Scientist: The target is a GIY-YIG domain-containing protein from Alphaproteobacteria.

Target sequence: MGIGVLRPPPAIASAWQTRPCVYILASRRHGTLYVGVTGDLVRRVWVHREHPSGFCAHYRVDRLVWYEPQTDMIAAIAFEKRLKRWRRAWKIALIEKQNPDWRDLYPELTTGTAGLQAIERPSRQ

Starting minibinder: NMTPEERLDEAISELEEAKEMLLSAKKLNKEKYEKIVSFLSQLQVGKRAGFDLEELFADEQFQKDLQEQKQVIKNVKDYVEKENQ

Predicted complex (target, then binder):
Amino acid sequence: MGIGVLRPPPAIASAWQTRPCVYILASRRHGTLYVGVTGDLVRRVWVHREHPSGFCAHYRVDRLVWYEPQTDMIAAIAFEKRLKRWRRAWKIALIEKQNPDWRDLYPELTTGTAGLQAIERPSRQ
Amino acid sequence: NMTPEERLDEAISELEEAKEMLLSAKKLNKEKYEKIVSFLSQLQVGKRAGFDLEELFADEQFQKDLQEQKQVIKNVKDYVEKENQ
């Protein structure tokens, strides 16, 4: 592994680090989509990337392409259930509105605006 | 009649009012709160994403959800009124 020591989630991650979020992972541009909900986005995506299981492991779904903070966990869970039932075209439109290139958003959560952590080198296409 | 944009904004406003009523009640009704915030989040996210509103309002499932939400909002108002007596 190119990291002999697992990188912990950075403490300087944005305010959403401690807020409930709904998120979408993709295997690639226009690939398989996974909708999830979490109380800790950075940690949850880190787990998907480092210790994949179930659906996401089977379909290799680990690129964070969209997320939205929610006011509380009740709201987040309720919205996640609705988002899962959205048409695929609507999910794609949602992603592309703010992320037209389907960039992996995880590095931005871990580096903040002040700088890039040198040990975060590998990226997946 | 209202434009699709006006219909969306009105629906959002009504759901926001219902949400605030539930949060102000002495006892939060989790079931009603889930129904209100679920649909409110869908509308707010869809608005920010710039969905084609003509297509959205034509969707059969969305039309059902809109009609159901009218009753949900009425049930919220009734609940909060009883809770505050």
């Amino acid at each position: 592994m190119g990291i002999g020591v697992l990188r912990p989630p950075p403490a300087i991650a944005s305010a959403w680090q401690t807020r409930p979020c709904v998120y979408i992972l993709a295997s690639r541009r226009h690939g398989t989509l996974y909708v999830g909900v979490t109380g800790d986005l950075v940690r949850r995506v880190w787990v998907h990337r480092e210790h994949p299981s179930g659906f996401c492991a089977h379909y290799r779904v680990d690129r964070l392409v969209w997320y939205e903070p929610q006011t509380d966990m009740i709201a987040a869970i309720a919205f996640e259930k609705r988002l899962k039932r959205w048409r695929r075209a609507w999910k794609i439109a949602l992603i592309e509105k703010q992320n037209p290139d389907w960039r992996d958003l995880y590095p931005e959560l871990t580096t903040g605006t002040a700088g890039l952590q040198a040990i975060e080198r590998p990226s997946r296409q | 009649n209202m434009t699709p944009e006006e219909r969306l904004d009105e629906a959002i406003s009504e759901l926001e009012e219902a949400k605030e009523m539930l949060l102000s009640a002495k006892k939060l009704n989790k079931e009603k709160y889930e129904k209100i915030v679920s649909f409110l989040s869908q509308l707010q996210v869809g608005k920010r994403a710039g969905f084609d509103l003509e297509e959205l309002f034509a969707d059969e499932q969305f039309q059902k959800d809109l009609q159901e939400q009218k009753q949900v909002i009425k049930n919220v108002k009734d609940y909060v009124e009883k809770e505050n007596q």

Colleague: All the structures and binding effects here are computed, and only experiments could confirm them.

Scientist: What does Phe51His do to the binder?

Colleague: It is predicted to impair binding greatly. Phe51 sits in a loop, resting against the target's Trp86 and Trp90. Histidine is smaller and more polar, so it probably suits those rings less well. The variant has no reliable bound structure from which to read new contacts.

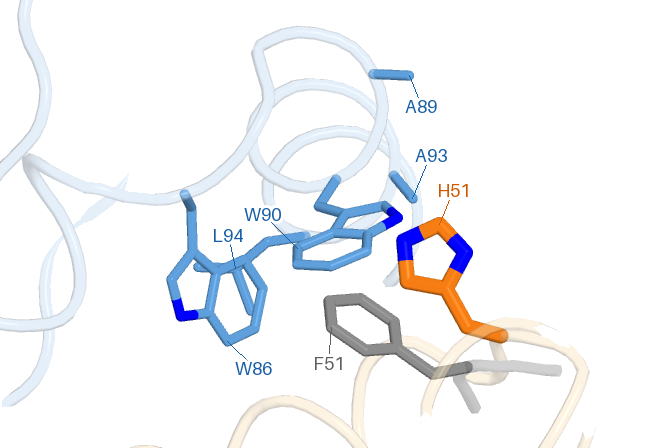
Phe51His near target Trp86 and Trp90, with the old side chain gray, the new one orange and target residues blue. In every panel, a dashed line is a polar contact in that particular model; the text goes by what most predictions agree on, which may be fewer bonds.

Scientist: What about Arg48His, in the second helix?

Colleague: Predicted binding is much weaker. Arg48 forms a salt bridge with the target's Glu68. Histidine is shorter and mostly uncharged, so it is unlikely to sustain that pairing, though where this variant sits is uncertain.

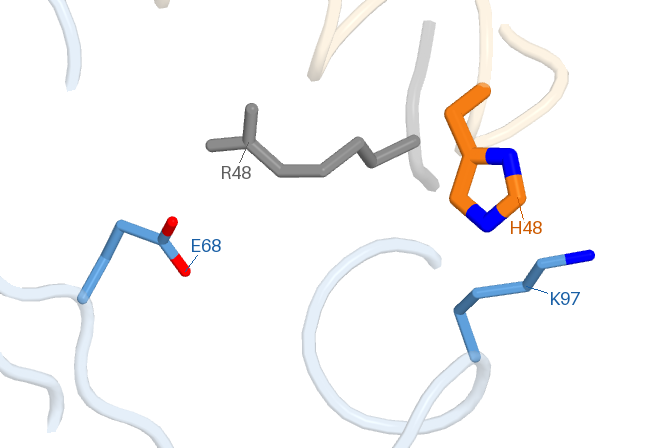
Arg48His, with target Glu68 and Lys97.

Scientist: And Tyr33Phe together with Arg48Leu?

Colleague: The pair is predicted to impair binding severely. Tyr33, also in the second helix, hydrogen-bonds to target Asp72 and lies against it and Ile74. Phenylalanine lacks tyrosine's hydroxyl, and leucine has no charge to offer target Glu68. Either loss could matter, and no dependable complex emerges.

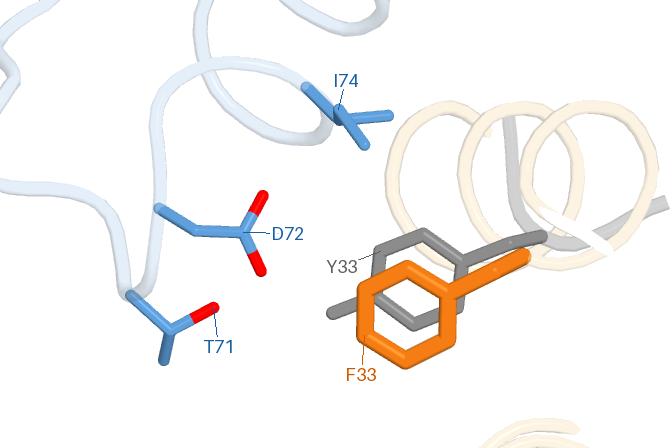
Tyr33Phe overlaid on the earlier design's pose, with target Asp72 and Ile74.

Scientist: How does Phe51Tyr fare?

Colleague: A large loss of binding is predicted, with the binder's placement unresolved. Tyrosine keeps the ring that meets target Trp86 and Trp90 and adds only a hydroxyl. That polar group may be costly to bury, or there may be no room for it.

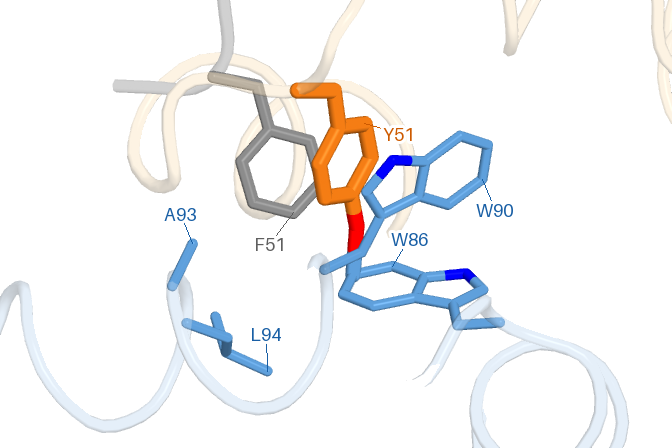
Phe51Tyr among target Trp86, Trp90, Ala93 and Leu94.

Scientist: What happens with the loop substitution Asp59Glu?

Colleague: It is predicted to impair binding sharply. Asp59 makes a salt bridge with target Arg87 and touches Trp90. Glutamate retains the charge but carries it one carbon farther out, perhaps spoiling the geometry. Without a trustworthy structure, that remains a guess.

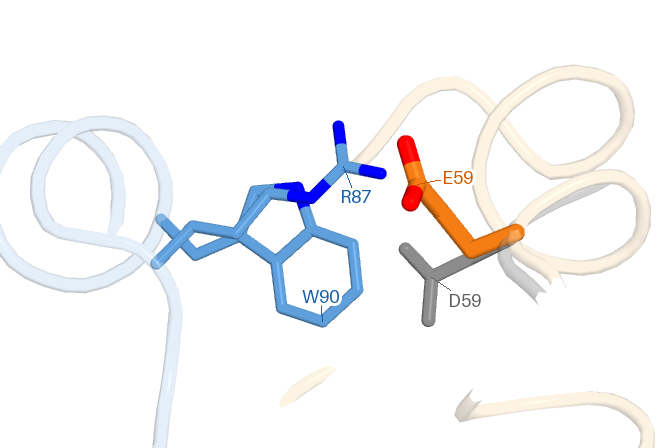
Asp59Glu overlaid on the earlier pose, with target Arg87 and Trp90.

Scientist: What about Val37Phe with Arg48Glu?

Colleague: Together they are predicted to impair binding heavily, and their contacts cannot be assigned. Val37, in the second helix, meets target Ala75, where a phenyl ring may be too bulky. Glu48 would put a negative charge near target Glu68, potentially turning attraction into repulsion. Neither effect is isolated.

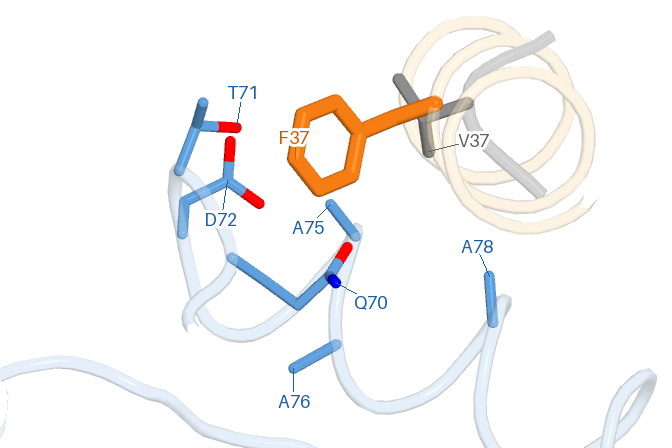
Val37Phe overlaid on the earlier pose, with target Asp72, Ala75 and Ala78.

Scientist: And Arg48Met alone?

Colleague: This is predicted to impair binding, though less drastically than histidine did. The bound arrangement is again uncertain. Methionine may mimic arginine's long stem, but it cannot form the salt bridge with target Glu68, which suggests that the positive charge matters.

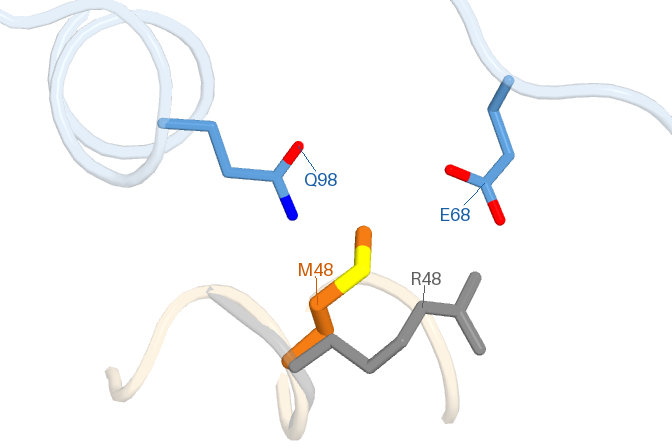
Arg48Met overlaid on the earlier pose, with target Glu68 and Gln98.

Scientist: What do Ser41Arg and Phe51Trp do together?

Colleague: Predicted binding falls steeply, leaving no credible complex. Ser41, in the second helix, hydrogen-bonds to target Gln70 and sits against Phe79, while binder Phe51 meets the two target tryptophans. Both replacements are larger, so crowding at either site is plausible.

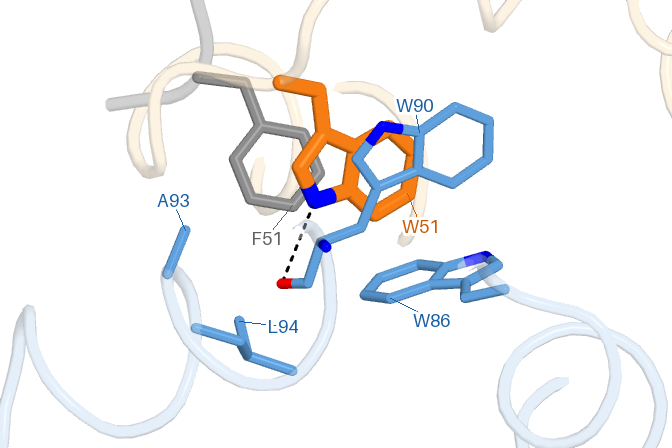
Phe51Trp, with target Trp86, Trp90, Ala93 and Leu94.

Scientist: How about Gln42Arg, in the second helix?

Colleague: It is predicted to impair binding greatly. Gln42 lies against target Arg82 and Trp86, hydrogen-bonding to the latter. Arginine would bring extra bulk and positive charge near target Arg82 and Arg85. Crowding or repulsion could follow, although the variant cannot be placed reliably.

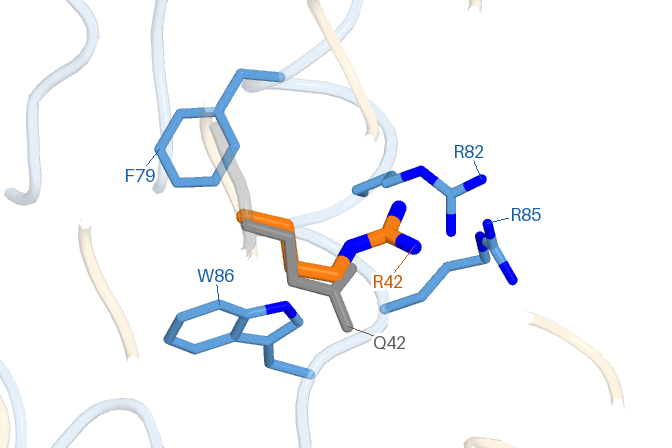
Gln42Arg overlaid on the earlier pose, with target Arg82, Arg85 and Trp86.

Scientist: And Val45Ala with Asp65Gln?

Colleague: Much weaker binding is expected, with no clear bound position. Val45, in the second helix, nestles among target Glu68, Phe79 and Leu94, where alanine could leave a gap. Asp65, in the fourth helix, forms a salt bridge with target Arg82 that neutral glutamine cannot make. The starting design is still the running best.

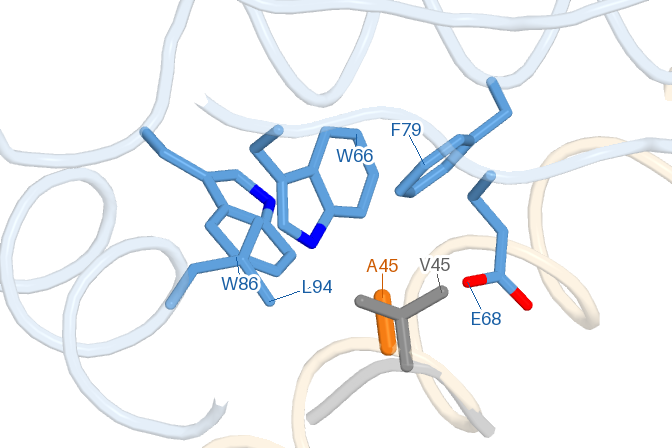
Val45Ala overlaid on the earlier pose, with target Glu68, Phe79 and Leu94.

Scientist: What does Gln42Ser do?

Colleague: It is predicted to improve binding greatly, and this variant becomes the running best. Serine gives up glutamine's hydrogen bond to target Trp86 and only grazes Phe79, Arg82 and Trp86, so the contacts alone do not explain the gain. A small residue may let the helix settle more comfortably, which would also fit arginine's poor showing.

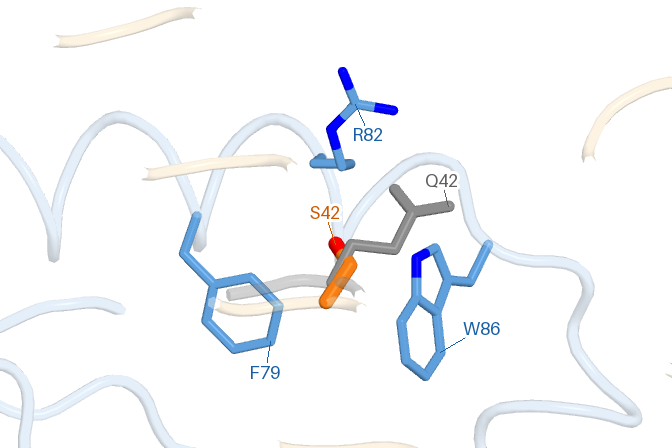
Gln42Ser, with target Phe79, Arg82 and Trp86.

Scientist: With Ser42 in place, what about Tyr33Val and Phe39Trp?

Colleague: That combination is predicted to impair binding severely and is dropped. Valine cannot reproduce Tyr33's hydrogen bond to target Asp72 and would probably cover less of Ile74. Phe39, on the same binder helix, leans on target Arg82, where tryptophan may fit awkwardly. The modelled complex is too uncertain to check either idea.

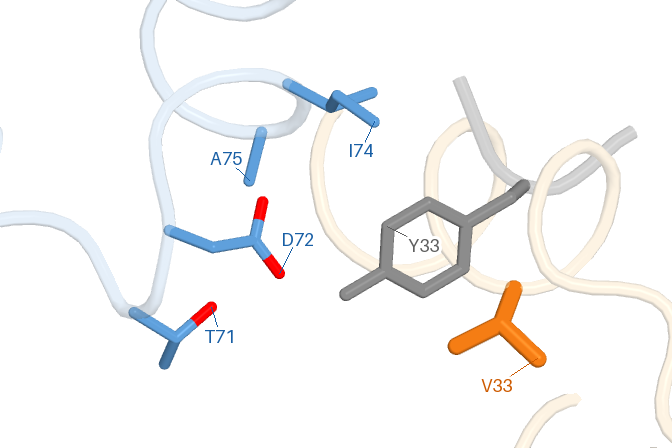
Tyr33Val, with target Asp72, Ile74 and Ala75.

Scientist: How do Val37Ala and Asp65Glu fare?

Colleague: They are predicted to improve binding, and both join Ser42 in the running best. Ala37 still touches target Ala75, and Glu65 keeps the salt bridge with target Arg82. Since the partners are unchanged, the cause is unclear. Less bulk at 37 or longer reach at 65 might help, but neither substitution can take the credit alone.

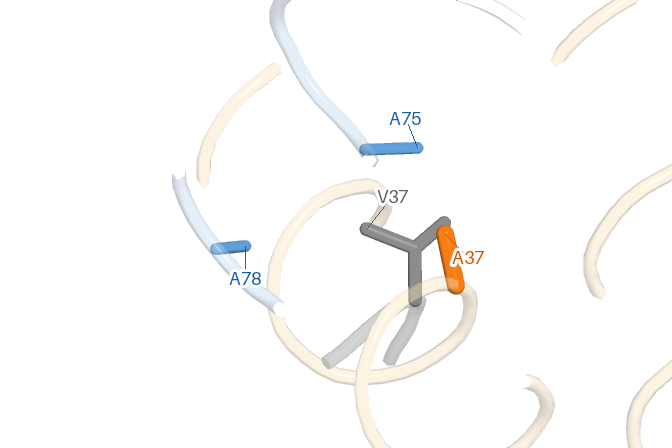
Val37Ala, with target Ala75 and Ala78.

Scientist: What about Gly46Met, in the second helix?

Colleague: Predicted binding improves, so Met46 is carried forward. Glycine made no lasting contact, whereas methionine reaches target Trp86 and Trp90. Its flexible, nonpolar chain probably fills space against their rings. Binder Ala49, Phe51 and Leu56 also gain contacts with target Lys97, Ala93 and Trp90, respectively. Meanwhile, binder Phe51 loses its packing against target Trp86, as does binder Ser38 against target Arg82.

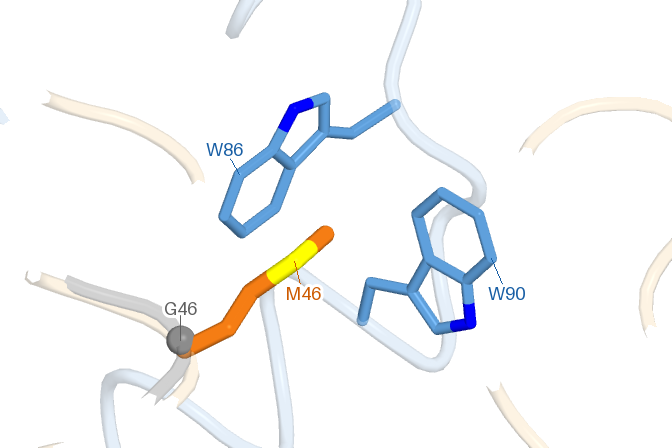
Gly46Met, with target Trp86 and Trp90.

Scientist: And Phe62His with Glu65Ala, both in the fourth helix?

Colleague: These are predicted to impair binding, so neither is kept. Position 62 only brushes target Trp90 with either side chain, while Ala65 loses the salt bridge to target Arg82 and makes no stable contact. That loss is a plausible cause, though it is not isolated. Binder Ser38 also trades packing against target Phe79 for Arg82.

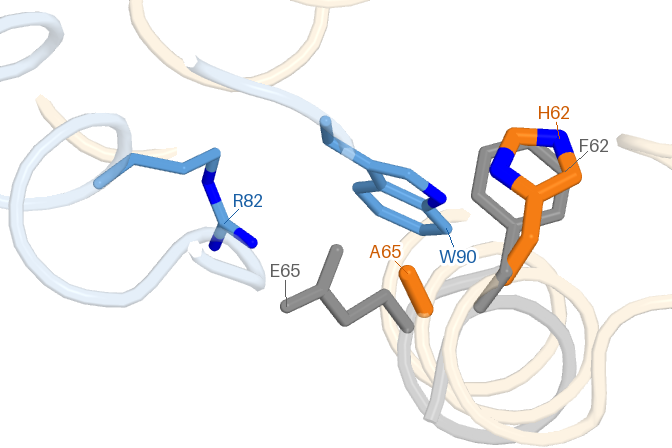
Phe62His and Glu65Ala, with target Arg82 and Trp90.

Scientist: What does Val45Ile do?

Colleague: Predicted binding is essentially unchanged, and the running best keeps valine. Both side chains meet target Trp66, Glu68, Phe79 and Leu94, but isoleucine lacks valine's contact with Trp86. Binder Ala49 loses touch with target Leu94, while binder Ser38 gains packing against target Arg82. The site seems to tolerate the extra carbon without benefiting.

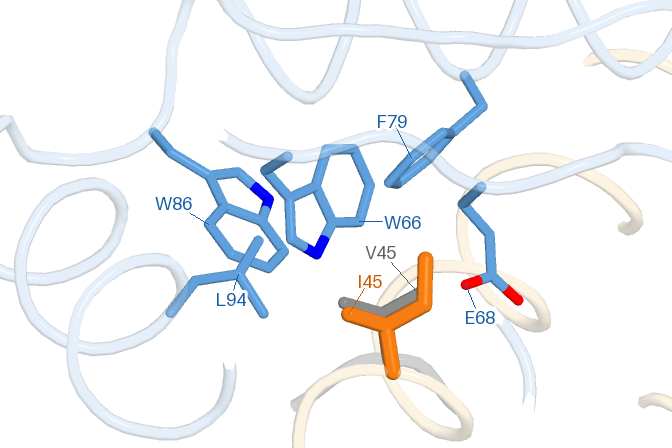
Val45Ile among target Trp66, Glu68, Phe79, Trp86 and Leu94.

Scientist: How about Lys19Leu with Glu34Val?

Colleague: The variant is predicted to impair binding and is set aside. Lys19, in the first helix, hydrogen-bonds to target Thr71, whereas leucine finds no regular partner. In the second helix, Glu34 lies along target Ile74 and Ala78, but the shorter valine reaches only Ala78. Binder Ala37 also loses contact with target Ala75, so this patch may loosen through either substitution.

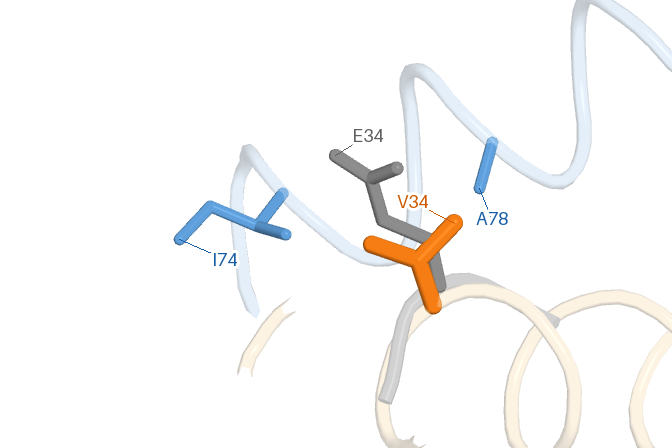
Glu34Val, with target Ile74 and Ala78.

Scientist: And Phe51Leu?

Colleague: A large drop in binding is predicted, so phenylalanine stays. In the running best its ring touches target Trp90, Ala93 and Leu94, while leucine retains only Trp90. Binder Ala49 also loses target Lys97, although binder Ser38 gains packing against target Arg82. Being nonpolar is apparently insufficient here, and the ring's size and flat shape probably matter too.

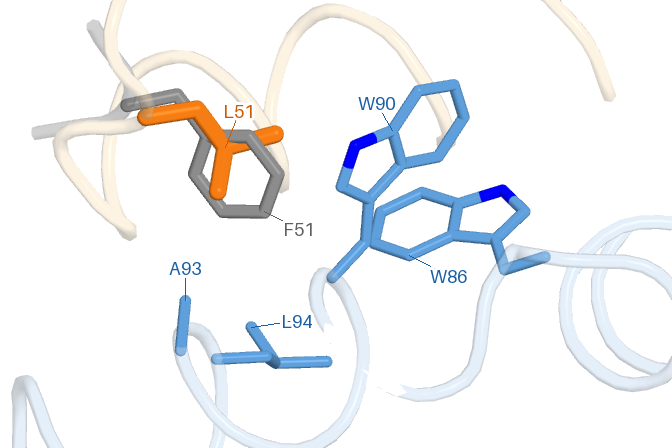
Phe51Leu, with target Trp90, Ala93 and Leu94.

Scientist: Which design is best overall?

Colleague: The one carrying Val37Ala, Gln42Ser, Gly46Met and Asp65Glu. It is predicted to bind far better than the starting design, and its interface is modelled with confidence.

Final sequence: NMTPEERLDEAISELEEAKEMLLSAKKLNKEKYEKIASFLSSLQVMKRAGFDLEELFADEQFQKELQEQKQVIKNVKDYVEKENQ

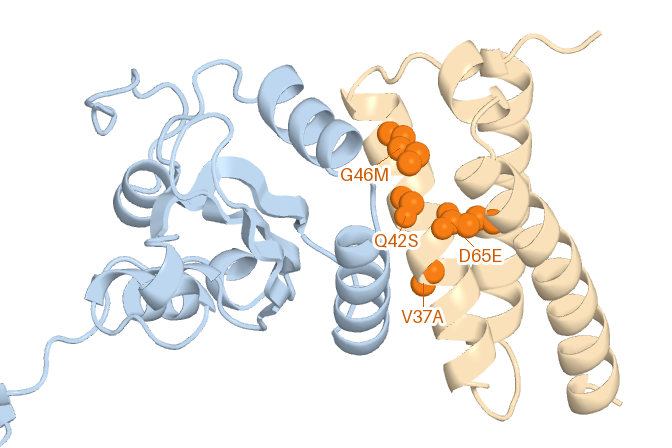
The whole final complex, with the target pale blue, the binder pale orange and side chains that differ from the start as orange spheres.

Scientist: So what does this target want from a binder?

Colleague: The predictions favor a helix and adjoining loop fitted closely to the target's nonpolar surface around Phe79, Trp86, Trp90 and Leu94. On the binder, that means a small serine at 42, valine or isoleucine at 45, methionine at 46 and phenylalanine at 51. Alanine suits 37, at least alongside Glu65.

Around that core, they favor complementary charges, with binder Arg48, Asp59 and Glu65 pairing with target Glu68, Arg87 and Arg82, respectively. Binder Lys19, Tyr33 and Ser41 add hydrogen bonds to target Thr71, Asp72 and Gln70, though evidence for their importance comes only from paired substitutions.

The predictions argue against removing the positive charge at 48, placing arginine at 42, lengthening Asp59 or replacing Phe51, even with another aromatic residue. Neutralizing position 65 also looks unfavorable, with less certainty because it never changes alone.